Review of an antibody Fv against UniProt Q58766

The starting design is an antibody Fv that finds no well-defined position on its target, the protein with UniProt accession Q58766. All structures here are computed models, and the binding outcomes drawn from them are predictions, not measurements.

Starting design: VH: QVQLVQSGSELKKPGASVKVSCKASGYTFTSYGMNWVRQAPGQGLEWMGWINTRTGDPTYAQGFTGRFVFSLDTSVSTAYLQISSLKAEDTAVYYCARHYSWSYFDYWGQGTLVTVSS VL: DIQLTQSPSFLSASVGDRVTITCRASQGISRYLAWYQQKPGKAPKLLIYAASTLQSGVPSRFSGSGSGTEFTLTISSLQPEDFATYYCQQLYSWPTFGGGTKVEIK

Target: MIIMYAIGIGDNKEEVLKAYEKLKEEGIEVELIDNPKLLVDKLLDGEIDGAVRGSLSSSKVILYLRERIGKFYRASILKNPFTNGIFLLSPVGIDDISEDKNERIKDKIRIIEFASNFLKNYNIKAKVAVLSGGRLGDLGRNKVVDETIYEAEEIVEHFKGNVDIIHNGILIEEYLKDGYNIIIAVDGITGNLIFRCLGLICKIPGYGAVILSDKNVNFIDTSRNANWERYYNAIKFLIGGDFG

Computed backbone of the complex, before any changes:
Amino acid sequence: MIIMYAIGIGDNKEEVLKAYEKLKEEGIEVELIDNPKLLVDKLLDGEIDGAVRGSLSSSKVILYLRERIGKFYRASILKNPFTNGIFLLSPVGIDDISEDKNERIKDKIRIIEFASNFLKNYNIKAKVAVLSGGRLGDLGRNKVVDETIYEAEEIVEHFKGNVDIIHNGILIEEYLKDGYNIIIAVDGITGNLIFRCLGLICKIPGYGAVILSDKNVNFIDTSRNANWERYYNAIKFLIGGDFG
Amino acid sequence: QVQLVQSGSELKKPGASVKVSCKASGYTFTSYGMNWVRQAPGQGLEWMGWINTRTGDPTYAQGFTGRFVFSLDTSVSTAYLQISSLKAEDTAVYYCARHYSWSYFDYWGQGTLVTVSS
Amino acid sequence: DIQLTQSPSFLSASVGDRVTITCRASQGISRYLAWYQQKPGKAPKLLIYAASTLQSGVPSRFSGSGSGTEFTLTISSLQPEDFATYYCQQLYSWPTFGGGTKVEIK
Repeated sequence: MIIMYAIGIGDNKEEVLKAYEKLKEEGIEVELIDNPKLLVDKLLDGEIDGAVRGSLSSSKVILYLRERIGKFYRASILKNPFTNGIFLLSPVGIDDISEDKNERIKDKIRIIEFASNFLKNYNIKAKVAVLSGGRLGDLGRNKVVDETIYEAEEIVEHFKGNVDIIHNGILIEEYLKDGYNIIIAVDGITGNLIFRCLGLICKIPGYGAVILSDKNVNFIDTSRNANWERYYNAIKFLIGGDFG
Repeated sequence: QVQLVQSGSELKKPGASVKVSCKASGYTFTSYGMNWVRQAPGQGLEWMGWINTRTGDPTYAQGFTGRFVFSLDTSVSTAYLQISSLKAEDTAVYYCARHYSWSYFDYWGQGTLVTVSS
Repeated sequence: DIQLTQSPSFLSASVGDRVTITCRASQGISRYLAWYQQKPGKAPKLLIYAASTLQSGVPSRFSGSGSGTEFTLTISSLQPEDFATYYCQQLYSWPTFGGGTKVEIK
């Protein structure tokens, strides 16, 4: 069986085609698929070995993927700007975790477990930092901030001793300087905004967003409006998992 | 009071197997990871790997992927190290050590001497 | 794989002496360094974690300092019970130990 990959092509055709041509120059065969359901079906039915959403609509592709495999989360893979390593930022899908407090905590626990296993497959020790909206010294100032702090502390207590995990508040830059490589955002909106600032504005190198699930799905989510390099890098990661 | 009690010393021939136990008490066993550390006679400490006590998922240091197997029996709060196809170079004291937050080893077993000789 | 180099590997000292042991990491490890004391025939005992935080029950004559690649363990006034081998351990990545420093009575 020939190993086959696919990129979704919708809007932003010029950047997808540029990535396609570059991959073709390197001898990498990639199918361009303009149908959201077909992209997902070919991946899950084993007709292709890996897929990148490309410039297809997020709502169409991600909704159908959820229909086929159930609940999953997304984690962006980014280069750590302070170290020679990578980190995972999750959740990054705006609808990846529940609005309900108790279900949100369960979602974050599952994300930490799946992300830790992901890093273990690359022989990387997981070092988990759970973000909140403030520091412990900020308790009592704002009910929403207090809730995020209590949730982060509960998650740390769940894992204590079996995972290298910390909560020291909102200080993502301190976590990255200290080599934490799993960064748990407060929610999907916060995670998405952090990704857009770091990856799209500051242009920290990245490899797209992987699927975190109890199912093995070789799929990379990418921005509909990405440059060709993001689509190219996503395919290269699916092939070899090389972080450079 | 946290305590890790290891099984007694072993004298084995090359090619045999050994299973070292580490029984934990004074805390919730499944809340803290268990590490194994080797110390050959007159030598320093060498991390062998660890086992997640909640899931049973082991991780082995490079050089310990093969003849070394970590396992658990959570019903008796015990971690095990099994070494198969024993070689003379496996002669060492083997320690279990509890994994705490920030990954330091706060409590250690007393050590189990395994001697491998003809 | 992060290598830790301890120095000296051996030192001879008298009761009351100030003793300094160094640990150098092959790459930056922030503050993720622990110090252990081991007496002959005994398991190691945690003294210091996070480079400078004393473990509960450890005498205040022990102190740690450093960050990045250079770390020290200091015993301000050596006592008879402090004659032992001391190990550093990094916890930034998969754990590794330094080679040890044996402190003997002069």

Numbering runs sequentially along each chain. Binder residues are labelled heavy or light, and all others are the target's.

1. Heavy p.Ser101Gln lengthens a CDR-H3 serine that has no assignable contacts in the unsettled starting design. The mutant is predicted to bind far more tightly and becomes the incumbent. The glutamine's backbone hydrogen-bonds to that of target Gly161. Serine has the same backbone groups, so the side chain may help indirectly, through loop shape.

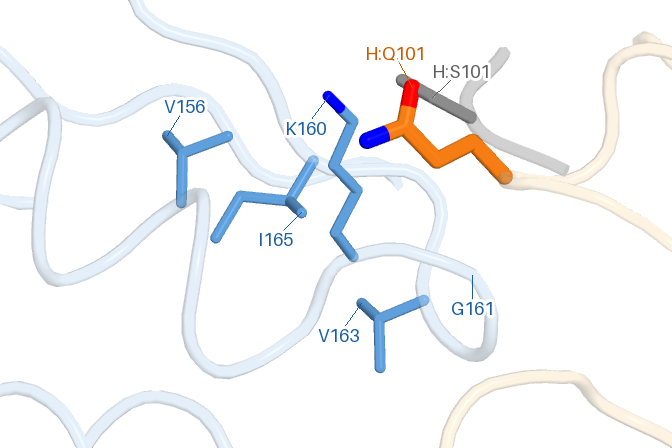
Heavy p.Ser101Gln is shown with the old side chain gray, the new one orange, and target residues including Lys160 and Gly161 blue. In every panel, a dashed line is a polar contact in that particular model; the text counts only contacts that most of the models share.

2. Heavy p.Gln101Trp puts a large aromatic group on the residue paired with Gly161. Binding is predicted to weaken greatly, and glutamine stays. The Fv again lacks a reliable placement, suggesting that the indole is hard to accommodate.

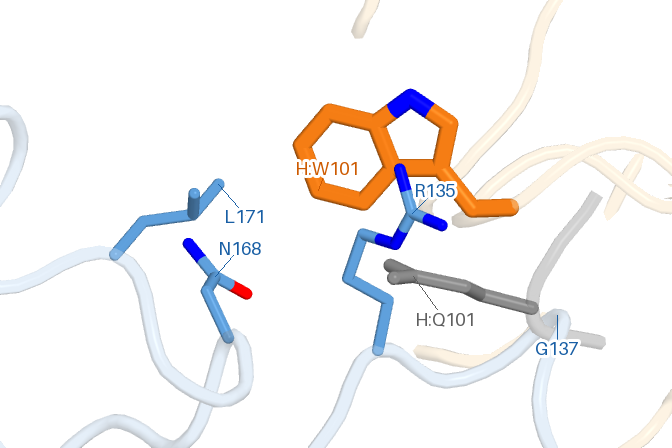
Heavy p.Gln101Trp is shown with target Arg135, Gly137, Asn168 and Leu171, the old binder overlaid on the new pose.

3. Heavy p.Gln101Asp swaps the same Gly161-bonded glutamine for a shorter acid. Predicted binding is about unchanged, so the incumbent stands. The aspartate only grazes Asp164, and heavy Tyr100 leaves Gly161. A new hydrogen bond from the light Ser93 backbone to Lys125 may compensate.

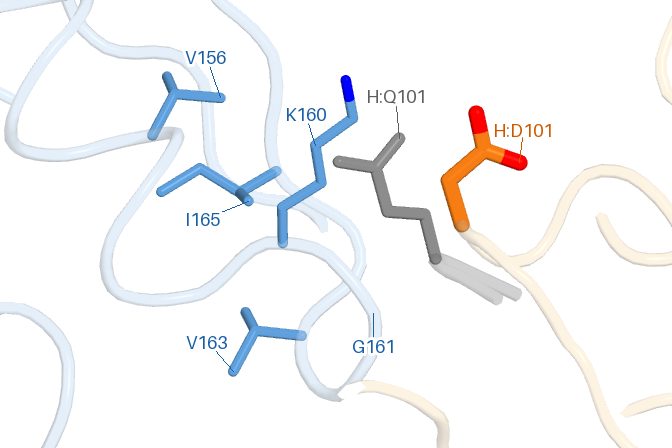
Heavy p.Gln101Asp appears with target Lys160, Gly161 and Val163.

4. Heavy p.Ser103Asn adds an amide where a CDR-H3 serine makes no lasting contact. By the model, this mutant is about as likely to bind, and it is not kept. The asparagine rests against Lys125 and Asp164, hydrogen-bonding to the latter. That gain is probably offset, since the loop loses contacts with Gly161 and Asn162, and heavy Arg54 nears the similarly charged Lys160.

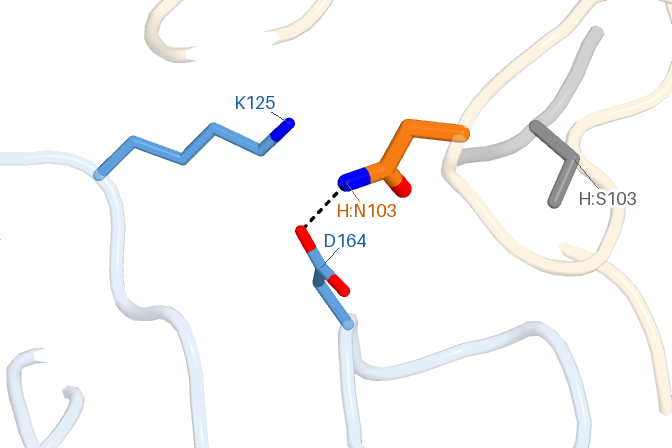
Heavy p.Ser103Asn appears with target Lys125 and Asp164.

5. Heavy p.Gln101Asn, heavy p.Ser103Glu and light p.Arg31Ser (CDR-L1) come together. Of the old residues, only the glutamine holds the target, at Gly161. The mutant is expected to be a much stronger binder and becomes the incumbent. Asparagine keeps the backbone pairing and adds a side-chain hydrogen bond to the Gly161 backbone, while light Tyr32 moves its hydrogen bond from Tyr180 to Lys127. The shorter amide plausibly suits the accessible main chain of glycine, but its contribution is not isolated.

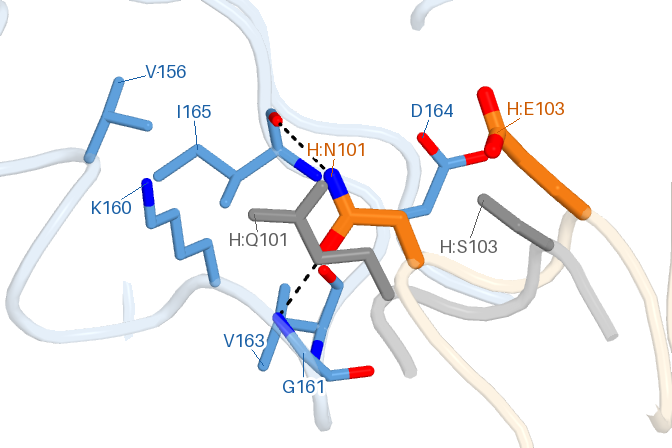
Heavy p.Gln101Asn and p.Ser103Glu are shown with target Lys160, Gly161 and Asp164.

6. Heavy p.Ser31Asp (CDR-H1), heavy p.Tyr100Phe (CDR-H3) and light p.Ala50Lys (CDR-L2) replace a serine brushing Lys160 through Asn162, a tyrosine lying against Lys160 and Gly161, and an alanine without a steady partner. Predicted binding stays level, and none is kept. Aspartate forms a salt bridge with Lys160, heavy Arg54 bonds to that lysine's backbone, and light Tyr32 returns to Tyr180. Phenylalanine preserves the packing, suggesting that the ring matters more than the hydroxyl.

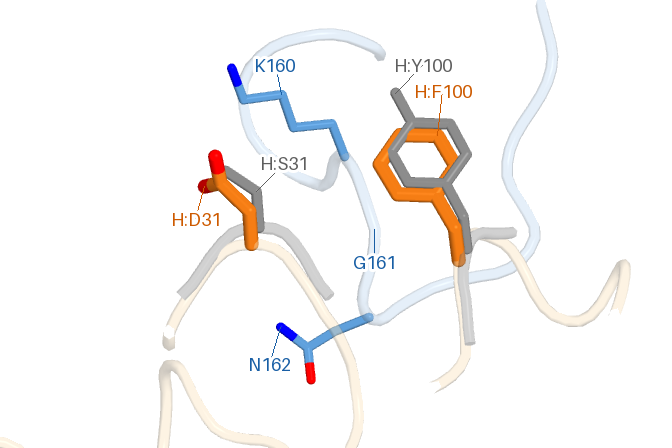
Heavy p.Tyr100Phe and p.Ser31Asp appear with target Lys160, Gly161 and Asn162.

7. Heavy p.Glu103Asn and light p.Ser31Arg alter residues with no persistent target contact. By the model, the mutant is probably less likely to bind, and the incumbent remains. Arginine forms a salt bridge with Asp178, light Ser30 hydrogen-bonds to the same acid, and light Tyr32 trades Lys127 for Tyr180. These contacts do not clearly explain the result.

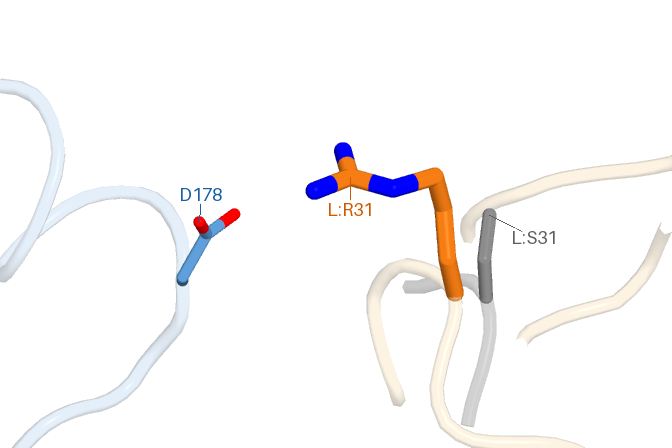
Light p.Ser31Arg is shown with target Asp178.

8. Heavy p.Glu103Asp and light p.Ser31Arg join light p.Ser93Thr in CDR-L3. Among the replaced residues, only light Ser93 has a steady contact, a backbone hydrogen bond to Lys125. The mutant is expected to bind about equally well and is set aside. Threonine merely skims Lys125, a loss perhaps balanced by light Ser30 and light Tyr32 engaging Asp178.

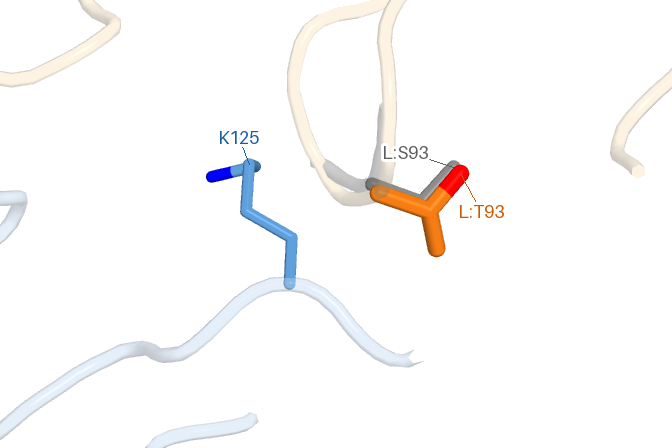
Light p.Ser93Thr is shown with target Lys125.

9. Heavy p.Trp50Met replaces a CDR-H2 ring that lies against Asn162. The mutation is predicted to weaken binding, so tryptophan stays. Methionine scarcely reaches Asn162, and CDR-H3 loses contacts with Gly161 and Asn162, although others form, including a backbone bond from heavy Gly33 to Gly161. The broad, rigid indole likely supports this target loop better than a flexible chain can.

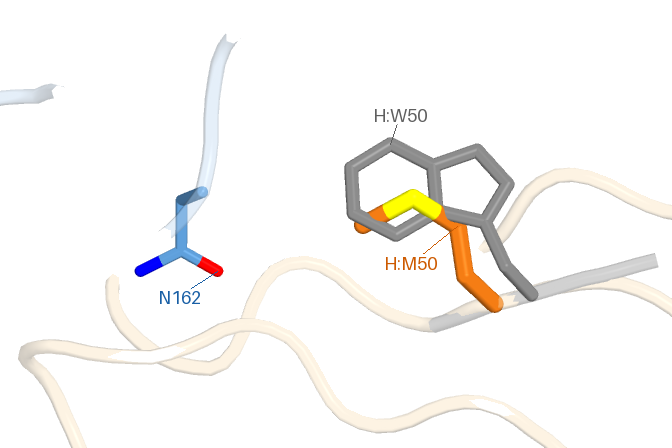
Heavy p.Trp50Met appears with target Asn162.

10. Heavy p.Asn101Thr, heavy p.Glu103Ser and light p.Ser31Arg replace the asparagine bonded to Gly161 and two residues lacking stable contacts. This mutant is predicted to bind far more weakly and is dropped. Threonine has no hold on the target, and heavy His99 and heavy Trp102 lose their bonds to the Asn162 backbone, while arginine pairs with Asp178. Threonine's branching may distort CDR-H3, though the accompanying mutations could share the blame.

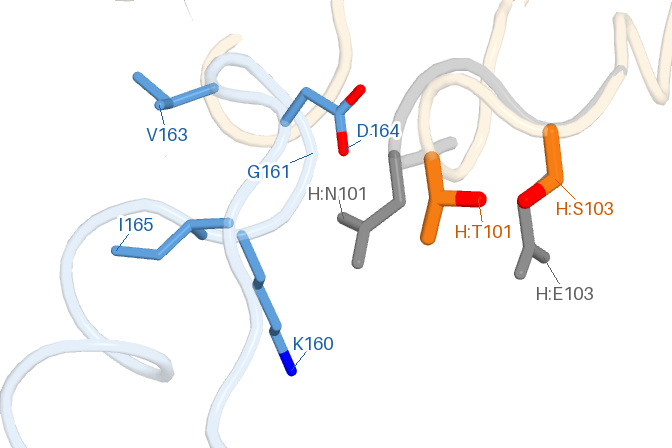
Heavy p.Asn101Thr and p.Glu103Ser appear with target Lys160, Gly161 and Asp164.

11. Heavy p.Glu103Asp shortens an acid and light p.Ala50Arg adds a positive charge, both at sites without steady target contact. The pair is predicted to strengthen binding slightly, making this mutant the incumbent. Neither new side chain engages the target consistently, so the contacts leave the gain unexplained.

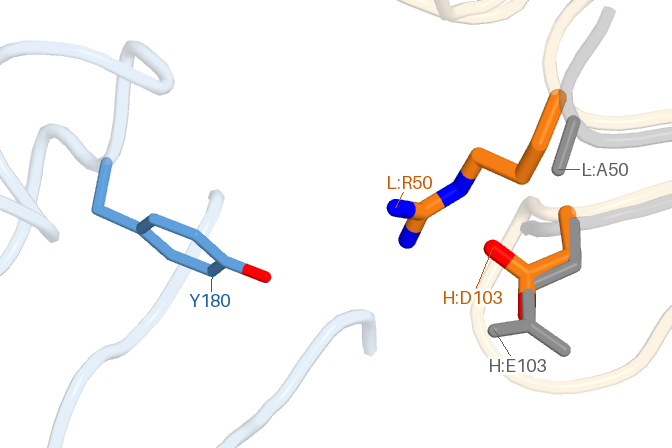
Light p.Ala50Arg and heavy p.Glu103Asp are shown with target Tyr180.

12. Heavy p.Ser31Asp, light p.Ser31Arg and light p.Arg50Lys change the serine that skims Lys160 through Asn162 and two unengaged residues. Predicted binding hardly moves, and the incumbent stays. This time aspartate forms no salt bridge. Light Tyr32 lets go of Lys127, possibly cancelling new heavy-chain contacts with Lys160 and Val163.

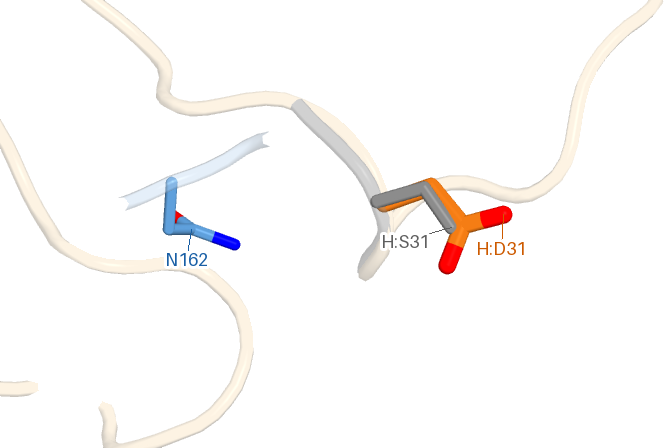
Heavy p.Ser31Asp is shown with target Asn162.

13. Heavy p.Asn101Trp exchanges the amide bonded to Gly161 for an indole. A much weaker binder is expected, and asparagine is retained. Tryptophan keeps the backbone pairing and presses against Val156, Lys160, Gly161 and Ile165, while heavy Ser31 gains backbone bonds. However, the amide's hydrogen bond disappears, heavy Tyr100 leaves Gly161, and light Tyr32 leaves Lys127. The added bulk seems to rearrange the interface at a cost that extra packing cannot repay.

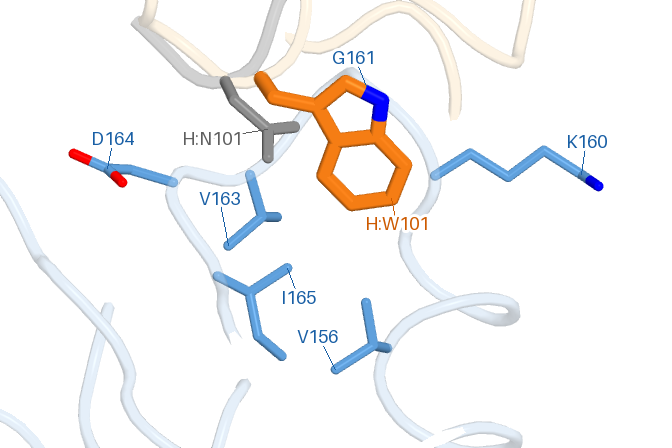
Heavy p.Asn101Trp appears with target Val156, Lys160, Gly161 and Ile165.

14. Heavy p.Ser31Glu, heavy p.Asp103Glu and light p.Arg50Lys are combined. Of the old residues, only the serine meets the target, faintly, at Lys160 through Asn162. The model finds binding about as likely as before, and the incumbent holds. Heavy Glu31 remains marginal, with no salt bridge. Contacts gained elsewhere with Lys160, Val163 and Asp178 apparently add little.

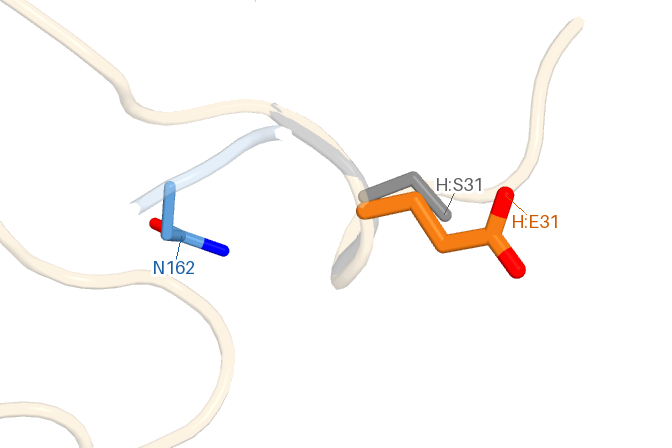
Heavy p.Ser31Glu appears with target Asn162.

The best design overall is mutant 11, predicted to bind far more tightly than the start and modelled with a well-defined interface. Relative to the start, it carries heavy p.Ser101Asn, heavy p.Ser103Asp, light p.Arg31Ser and light p.Ala50Arg.

Final design: VH: QVQLVQSGSELKKPGASVKVSCKASGYTFTSYGMNWVRQAPGQGLEWMGWINTRTGDPTYAQGFTGRFVFSLDTSVSTAYLQISSLKAEDTAVYYCARHYNWDYFDYWGQGTLVTVSS VL: DIQLTQSPSFLSASVGDRVTITCRASQGISSYLAWYQQKPGKAPKLLIYRASTLQSGVPSRFSGSGSGTEFTLTISSLQPEDFATYYCQQLYSWPTFGGGTKVEIK

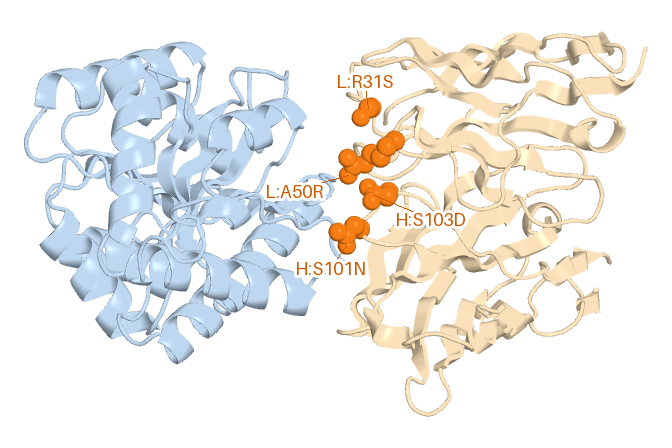
The final complex is shown with the target pale blue, the binder pale orange, and side chains differing from the start as orange spheres.

The predictions favor a binder that grips the target loop at Gly161 and Asn162, largely through hydrogen bonds. They prefer a compact amide, asparagine, at heavy 101, flanked by an aromatic ring at heavy 100 and supported by tryptophan at heavy 50. Heavy His99 and heavy Trp102 bond to the Asn162 backbone, and heavy Thr30, heavy Asn52 and heavy Thr53 also meet that residue. Further out, heavy Asp57 pairs with Lys120, light Trp94 covers Asn123 through Lys125, and light Tyr32 holds Lys127, though none of these supporting residues is tested by mutation.

An acid at heavy 103, serine at light 31 and arginine at light 50 accompany the best prediction, without steady contacts or individual credit. Mutants that add salt bridges to Lys160 or Asp178 show no predicted gain. The predictions argue against tryptophan or serine at heavy 101, probably threonine there too, and methionine at heavy 50.